Reshaping a minibinder for a discoidin domain

The surface this minibinder covers is made mostly of loops, with aromatic side chains set among small polar and charged ones. It belongs to a discoidin domain-containing protein from Actinomycetes, and the 79-residue binder meets it with helices 3 and 4. Every structure and every effect on binding described here is a computed prediction rather than a measurement.

Target sequence: MLSRGRPATASSVENGGTPASAAFDGDGGTRWSSAFADPQWLQVDLGSTHSVSRARLVWETAYAAAYQLRASTDGSTWTTVYATTAGRGGTEEIGFAATPARYLRFYGTGRATVWGYSLWEMEVYGV

Starting binder: QLEDQAGFTPEELREYKREFFEEFRRRFGKGDEAEFNGALHEFMMEIMERRGVTPEEFSKHRDEFQRFFREEFQRRRRQ

This is the structural model for those sequences.
């Protein structure tokens, strides 16, 4: 796992109790939660470029119906490594072609609920 | 502490949980996590309508509400 305890940022937070860092702290009792609007994003800085190939998303009830995972080596230029319009919430295991990344971004384009996007965890795997 | 209009008594939560799982079992049996999430979201929207509260107001109590239902869902799946 490349993401545990790493710095995180987000487009928004629902409130001060649901910060971006809560998705990367390994505590299944804390969550990131966005504003109730589209689009929203959450990203993690892995500290250096890794070959990223898998993510595990643990959704709270406010899950994404449509979203992308995007990778970047510089935080500015993004490559989409996964996209779906059929997100189902719960625990989603996502494999994709190994891609150089220092940053991995969840990019939500379609909320499934009346709330925003909320993740108990976003785990990033690779070498 | 006095509860706001989206707050719940223990008795209300127990009654809502019974109501939810009776219908959930009828529709999905044990169900999978995606079915649970969708059904719970629909149910919470119904509760918000019954009580006249906004998604923002309900969200202040969402963690407690959802934890109570999720614990029961997980218990039933282990059986």
């Amino acid at each position: 796992m490349l993401s545990r305890g790493r710095p995180a940022t987000a487009s928004s937070v629902e409130n001060g109790g649901t910060p971006a860092s809560a998705a990367f702290d390994g505590d299944g009792g804390t969550r990131w939660s966005s504003a109730f609007a589209d689009p929203q994003w959450l990203q993690v800085d892995l500290g250096s470029t890794h070959s990223v190939s898998r993510a595990r998303l643990v959704w709270e009830t406010a899950y994404a119906a449509a979203y992308q995972l995007r990778a970047s080596t510089d935080g500015s230029t993004w490559t989409t490594v996964y996209a779906t319009t059929a997100g189902r919430g719960g625990t989603e295991e996502i494999g994709f072609a190994a891609t150089p990344a220092r940053y991995l971004r969840f990019y939500g384009t379609g909320r499934a609920t009346v709330w925003g996007y909320s993740l108990w965890e976003m785990e990033v795997y690779g070498v | 502490q006095l509860e706001d209009q989206a707050g719940f008594t223990p008795e209300e939560l127990r009654e809502y949980k019974r109501e939810f799982f009776e219908e959930f079992r009828r529709r999905f049996g044990k169900g999978d996590e995606a079915e649970f999430n969708g059904a719970l979201h629909e149910f919470m929207m119904e509760i918000m309508e019954r009580r006249g509260v906004t998604p923002e107001e309900f969200s202040k109590h969402r963690d407690e509400f959802q934890r109570f239902f999720r614990e029961e869902f997980q218990r039933r799946r282990r059986q």

A letter joined to a number, such as W115, always means a target residue, while binder residues are given by position. Each variant is built on and compared with the reference, the best design up to that point.

What follows from changing H to L at position 41 and Q to T at position 66? The histidine, in helix 3, lies against T113 and W115 and hydrogen-bonds to the V114 backbone; the glutamine, in helix 4, bonds to E60 and T61. Predicted binding is improved, and this variant becomes the reference. Leucine keeps the contact with T113, while threonine only grazes T61. The lost hydrogen bonds are apparently dispensable, though neither substitution can be credited separately.

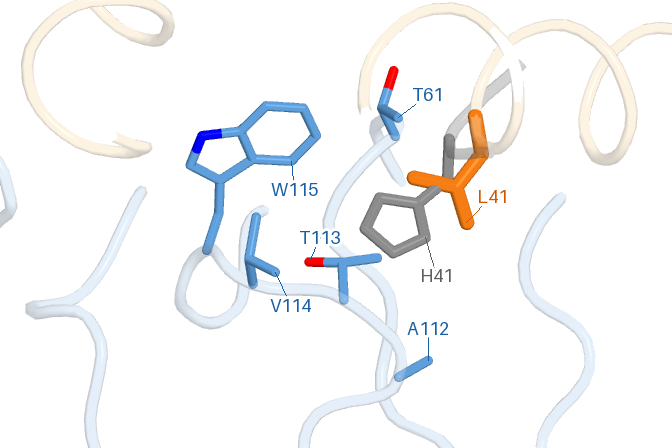
H to L at position 41 near T113, V114 and W115, with the old side chain gray, the new one orange and target residues blue. These views use one predicted model apiece and draw its polar contacts as dashes; only those that persist from model to model count as bonds in the text.

Does G to H at position 38 matter? This helix 3 glycine has no stable contact with the target. The substitution is predicted to be neutral and is not kept. Histidine only brushes Y63 and R88, probably too lightly to contribute.

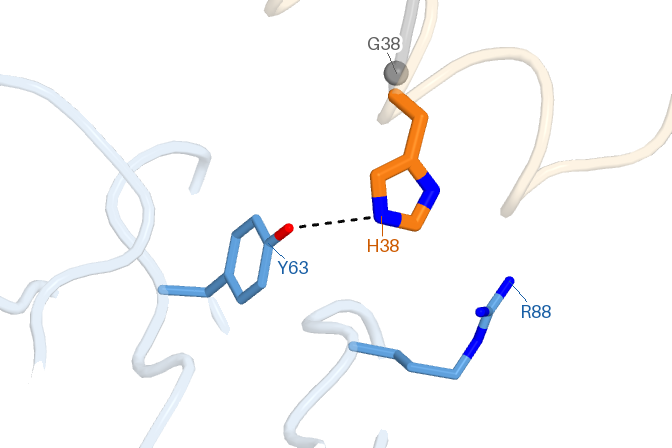
G to H at position 38, beside Y63 and R88.

How does the design respond to L to V at position 41 with R to Q at position 62? The leucine rests on T113. The helix 4 arginine forms a salt bridge with E60 and lies against W115, close to the like-charged R31. The variant is far less likely to bind, by the model, which cannot place it reliably. Glutamine gives up the charge and valine has less reach, so either could be responsible.

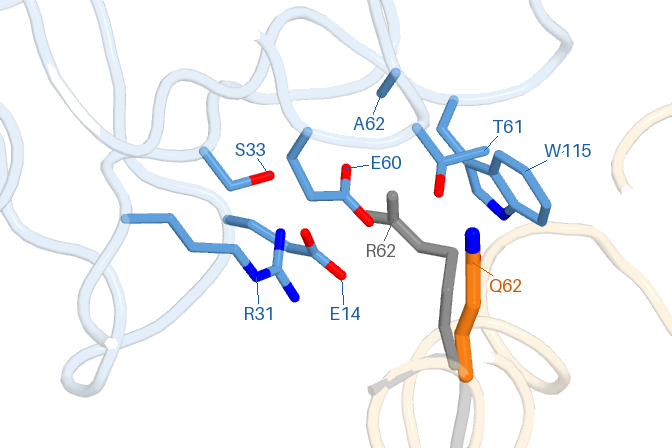
R to Q at position 62, laid onto the reference pose near R31, E60 and W115.

What about T to Y at position 66, where threonine just skims T61? Predicted binding is sharply reduced. Tyrosine does reach W120, but a new contact need not be a gain: the ring may be too bulky for the helix to sit well.

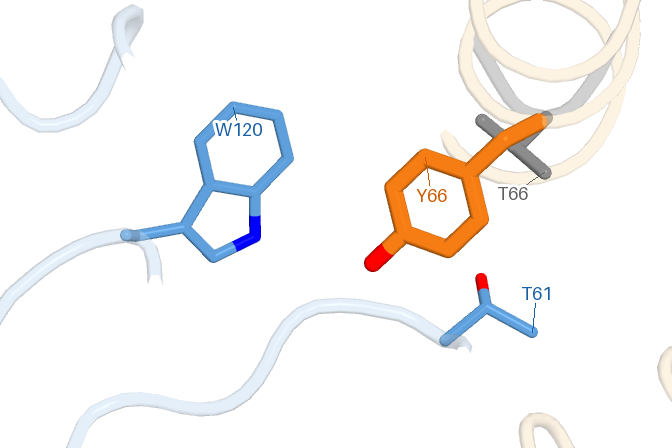
T to Y at position 66, with T61 and W120.

What comes of Q to L at position 5, P to A at 55, D to P at 63 and F to L at 65? Positions 5 and 65 make no lasting target contact. The proline in helix 4 touches F36 and V114 and bonds through its backbone to W115, and the aspartate pairs with R31 near E60. The set is predicted to be strongly deleterious. Alanine preserves the contacts at 55 and both leucines stay clear, but proline at 63 loses the salt bridge. It also lacks a backbone NH and may distort the helix, making it a plausible culprit.

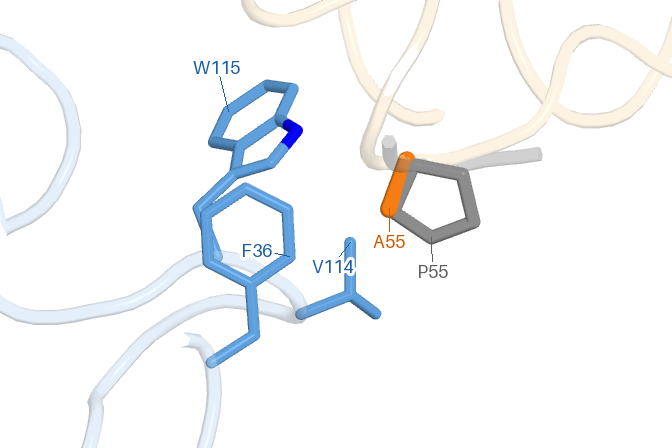
P to A at position 55, facing F36, V114 and W115.

What is the effect of A to L at position 34, G to H at 38, M to Q at 44 and D to T at 63? In the reference, the first two hold no steady contact, the helix 3 methionine lies on T61 and W115, and the aspartate sits between attractive R31 and repulsive E60. Together they are predicted to boost binding, and all four enter the reference. Leucine settles against R88, histidine bonds to that residue's backbone, and glutamine adds a hydrogen bond to T61. Threonine bonds to R31 and touches W120 without bringing a negative charge near E60. The glutamate at 33 also engages G90 and T91. Histidine was neutral alone, so the gain presumably needs at least one of the other changes.

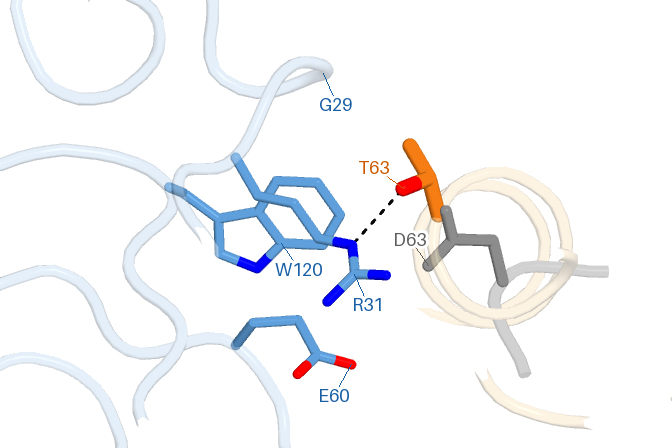
D to T at position 63, among G29, R31, E60 and W120.

How do P to L at position 55 and S to M at 59 fare? The proline sits on V114 and W115, and the serine, also in helix 4, hydrogen-bonds to E14 and, through its backbone, to R31. Predicted binding falls steeply, with no dependable bound structure. Both replacements are larger and may crowd the interface, and methionine cannot reproduce the hydroxyl's bond.

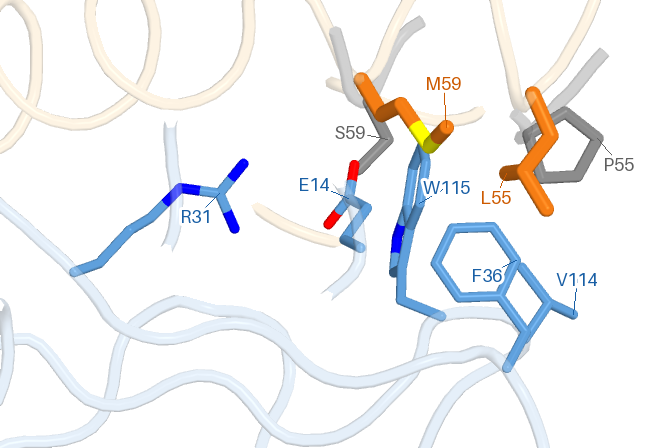
P to L at position 55 and S to M at 59, near E14, R31, F36, V114 and W115.

And if those two positions shrink, with P to A at 55 and S to A at 59, alongside Q to M at 44 and R to F at 70? Besides the proline and serine contacts just described, the glutamine bonds to T61, and the helix 4 arginine bonds to the G28 backbone and lies on W120. The model finds this variant much less likely to bind. Packing survives at 44 and 55, alanine at 59 meets F36, and phenylalanine hardly reaches G28. The hydrogen bonds at 44, 59 and 70 vanish, suggesting that nonpolar contact is a poor replacement for them.

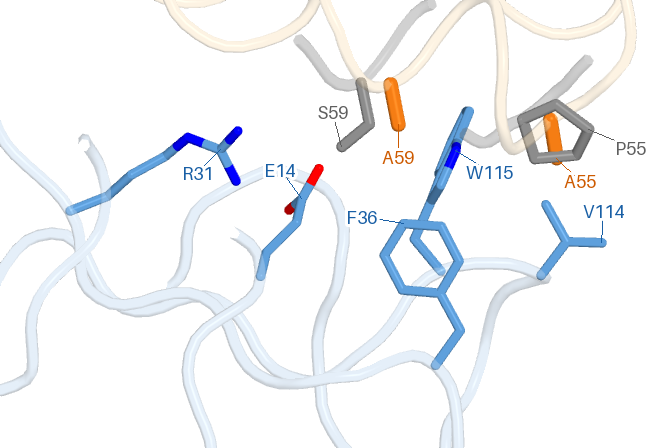
P to A at position 55 and S to A at 59, with E14, R31, F36, V114 and W115.

What does F to E at position 68 do? This helix 4 phenylalanine is not in regular contact with the target. Predicted binding is essentially unchanged, and the reference stays. Glutamate also remains off the interface, with only small shifts elsewhere around W115.

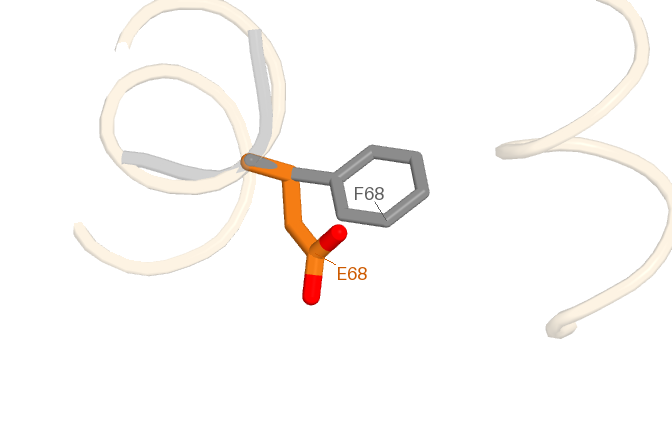
F to E at position 68, with no target residue close enough to be drawn.

What happens on restoring two starting residues, L to H at position 41 and T to D at 63? The leucine now touches T113 and W115, and the threonine bonds to R31 and meets W120. The pair is predicted to diminish binding greatly. Histidine has the same neighbors as leucine, while aspartate regains the R31 salt bridge along with its closeness to E60. Position 33 loses its bonds to T91. Charge repulsion, or a polar ring on a largely nonpolar patch, could explain the result.

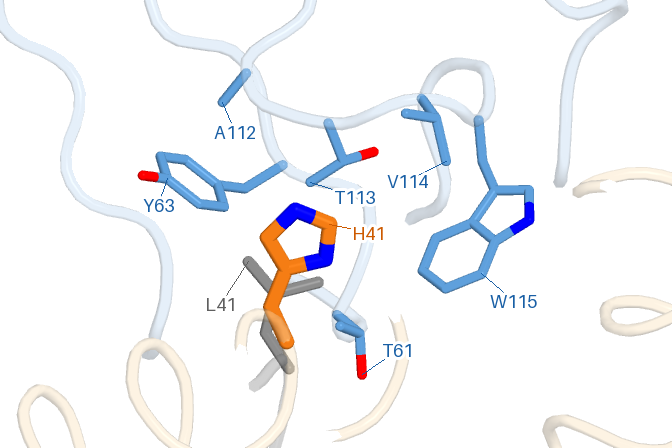
L to H at position 41, near T113, V114 and W115.

What is the result of L to N at position 34, where leucine leans on R88? This single substitution is predicted to be highly deleterious. Asparagine makes only glancing contact with R88, G89 and G90. Arginine has a hydrocarbon stem beneath its charged tip, and leucine probably covers it in a way a small amide cannot.

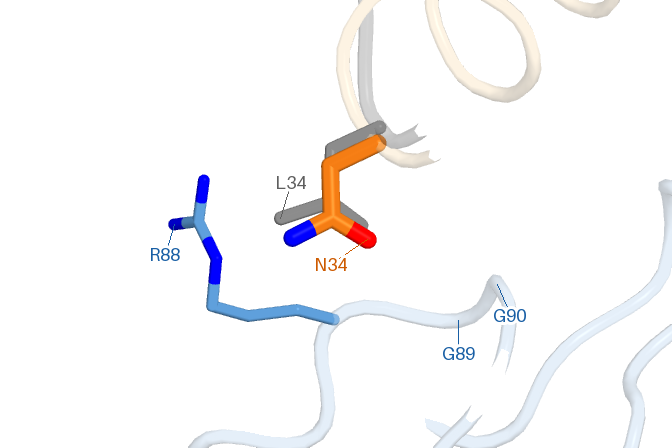
L to N at position 34, beside R88, G89 and G90.

How does P to R at position 55 combine with R to M at 70? The proline rests on V114 and W115, and the arginine links to G28 and W120. Predicted binding is greatly reduced. The new arginine contacts F36, V114 and W115, but trades the backbone bond to W115 for a bond to V114 and approaches the positive R111. Methionine loses G28 and scarcely meets W120. Repulsion at one end of helix 4 and a lost anchor farther along may both contribute.

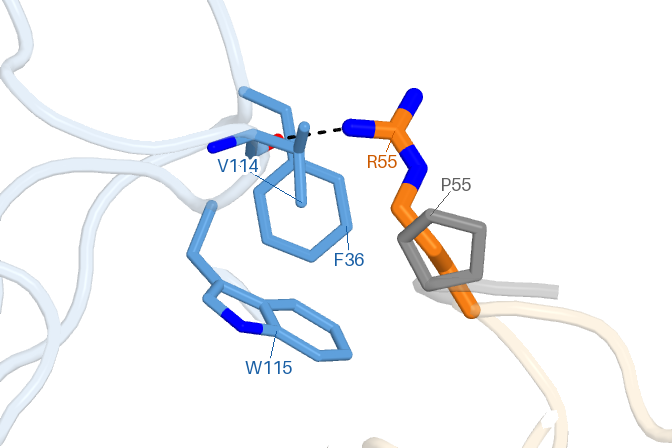
P to R at position 55, against F36, V114 and W115.

What of H to R at position 38, Q to M at 44, P to A at 55 and T to M at 66? The histidine bonds to the R88 backbone, the glutamine to T61 and the proline's backbone to W115; the threonine now bonds to E60 and touches W120. By the model, binding becomes far less likely. The contacts at 38 and 55 persist, and both methionines pack against the target, but their predecessors' hydrogen bonds are gone. That loss is a reasonable suspect, as is extra bulk at 66.

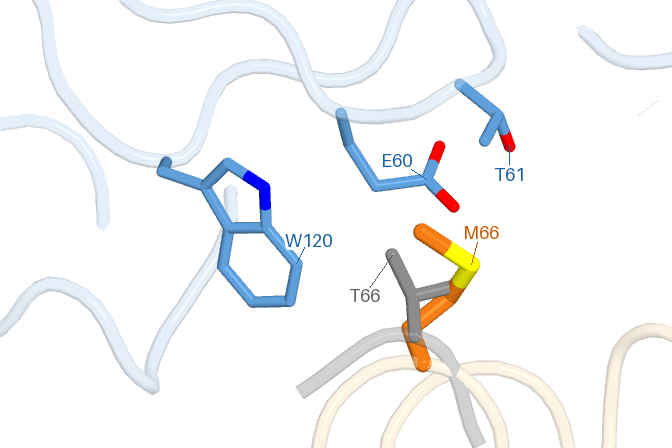
T to M at position 66, with E60, T61 and W120.

Does Q to L at position 74 make a difference? The glutamine, late in helix 4, forms no persistent target contact. The substitution is predicted to be beneficial and joins the reference. Leucine stays off the target too, and the backbone bond from position 59 to R31 disappears, so the contacts do not explain the gain. An effect on the binder's own fold is possible.

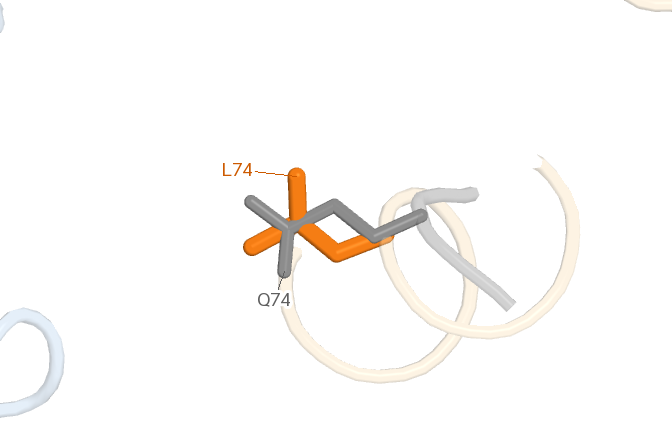
Q to L at position 74, with no target residue near enough to be drawn.

What follows from E to D at position 33, E to P at 56, F to Y at 58 and S to M at 59? The helix 3 glutamate lies on G90 and bonds to the side chain and backbone of T91. Position 56 touches F36, position 58 touches W115, and the serine bonds to E14. Predicted binding drops drastically, and the model settles on no trustworthy arrangement. Methionine at 59 has accompanied this result before, but a shorter acid, an added hydroxyl or a new proline could also interfere.

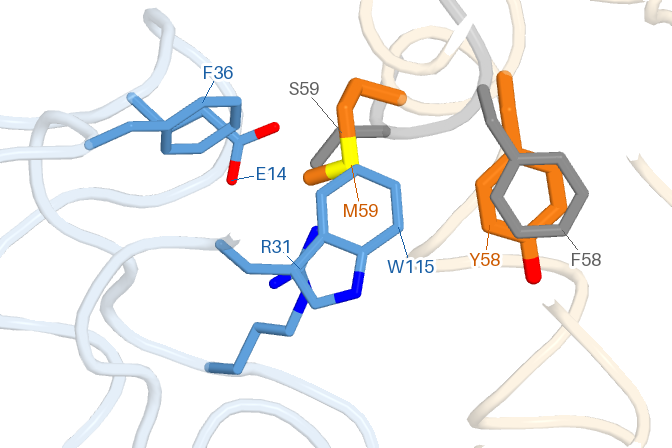
F to Y at position 58 and S to M at 59, near E14, R31, F36 and W115.

How do R to V at position 67 and R to Y at 70 compare with the reference? These helix 4 arginines bond to the backbones of G29 and G28, respectively, and the second also lies on W120. The change is predicted to diminish binding. Valine picks up W120, tyrosine holds no steady contact, and position 33 loses part of its grip. Long hydrogen-bond donors seem better suited to this glycine loop's exposed backbone.

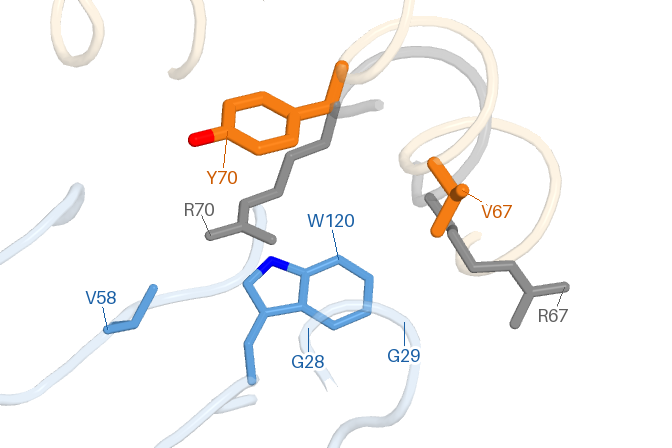
R to V at position 67 and R to Y at 70, with G28, G29 and W120.

What about E to K at position 33 with R to N at 67? The glutamate holds G90 and T91, and the arginine holds G29. The variant is predicted to be severely deleterious. Asparagine retains the G29 bond and reaches W120, whereas lysine leaves the target. Position 33 is the likelier cause, since a lysine side chain cannot accept hydrogen bonds as glutamate does.

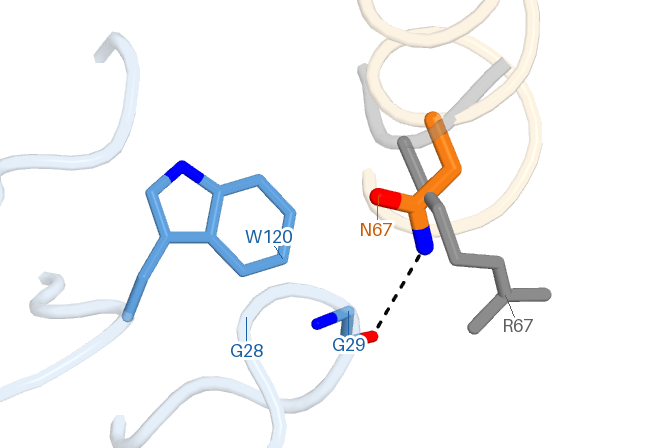
R to N at position 67, beside G28, G29 and W120.

What does F to Q at position 68 bring, given that the phenylalanine is off the interface? Predicted binding is reduced. Glutamine makes no stable contact either, but the arginines at 67 and 70 lose their bonds to G29 and G28, hinting at an indirect shift. Glutamate here was neutral in an earlier reference, so losing the ring is not a sufficient explanation.

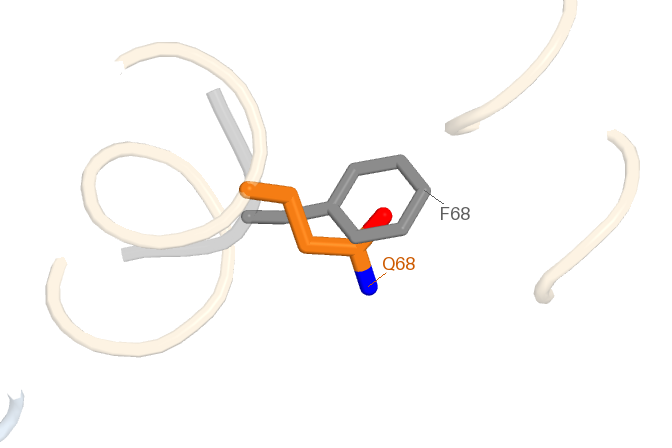
F to Q at position 68, with no target residue close enough to be shown.

What is the outcome of K to Q at position 60, R to I at 62, T to D at 66 and R to N at 70? The lysine only grazes E14. Position 62 pairs with E60, bonds to T61 and lies on R31 and W115; position 66 bonds to E60; and position 70 holds G28 and W120. The variant is much less likely to bind, by the model, and its placement is uncertain. Removing a positive partner for E60 while putting an acid next to it is a likely problem, though no substitution is isolated.

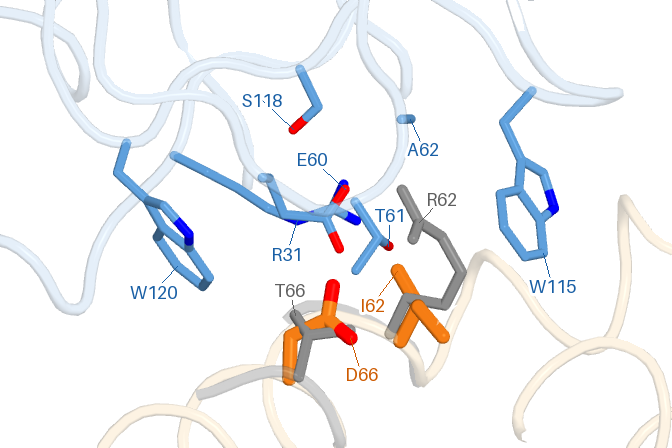
R to I at position 62 and T to D at 66, laid onto the reference pose near R31, E60, T61, W115 and W120.

The best design overall carries A to L at position 34, G to H at 38, H to L at 41, M to Q at 44, D to T at 63, Q to T at 66 and Q to L at 74. Its predicted binding is far better than that of the start, and its interface is modelled with confidence.

Final binder: QLEDQAGFTPEELREYKREFFEEFRRRFGKGDELEFNHALLEFQMEIMERRGVTPEEFSKHRTEFTRFFREEFLRRRRQ

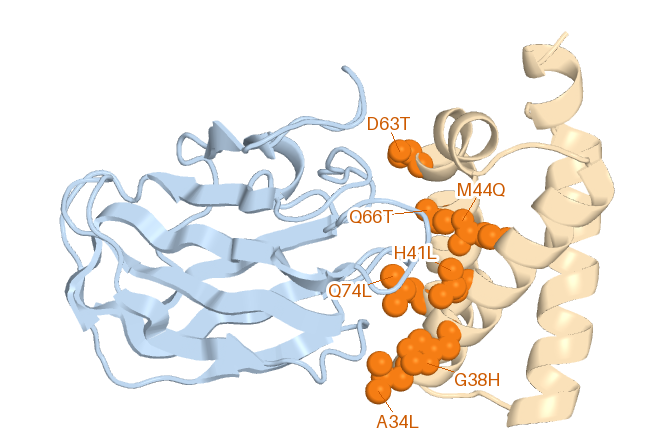
The final complex, with the target pale blue, the binder pale orange and side chains that differ from the start as orange spheres.

The predictions favor a nonpolar center around T113, V114 and W115, covered by leucine at 41, methionines at 45 and 48, proline at 55 and phenylalanine at 58. Helix 3 extends this with leucine at 34 against R88, histidine at 38 toward that residue's backbone, and hydrogen bonds from glutamate at 33 to T91 and glutamine at 44 to T61.

Along helix 4, they favor small hydroxyl side chains at 59, 63 and 66, facing E14, R31 and E60, with arginine at 62 to pair with E60 and arginines at 67 and 70 for the glycine loop. Leucine at 74 helps without a steady target contact. Many of these preferences rest on grouped substitutions or on contacts alone; the clearest single-position warnings are against asparagine at 34 and tyrosine at 66. More tentatively, the predictions favor avoiding acids near E60, lysine at 33, proline within helix 4, larger residues at 55 and 59, and nonpolar replacements for side chains that hydrogen-bond to the target's loops.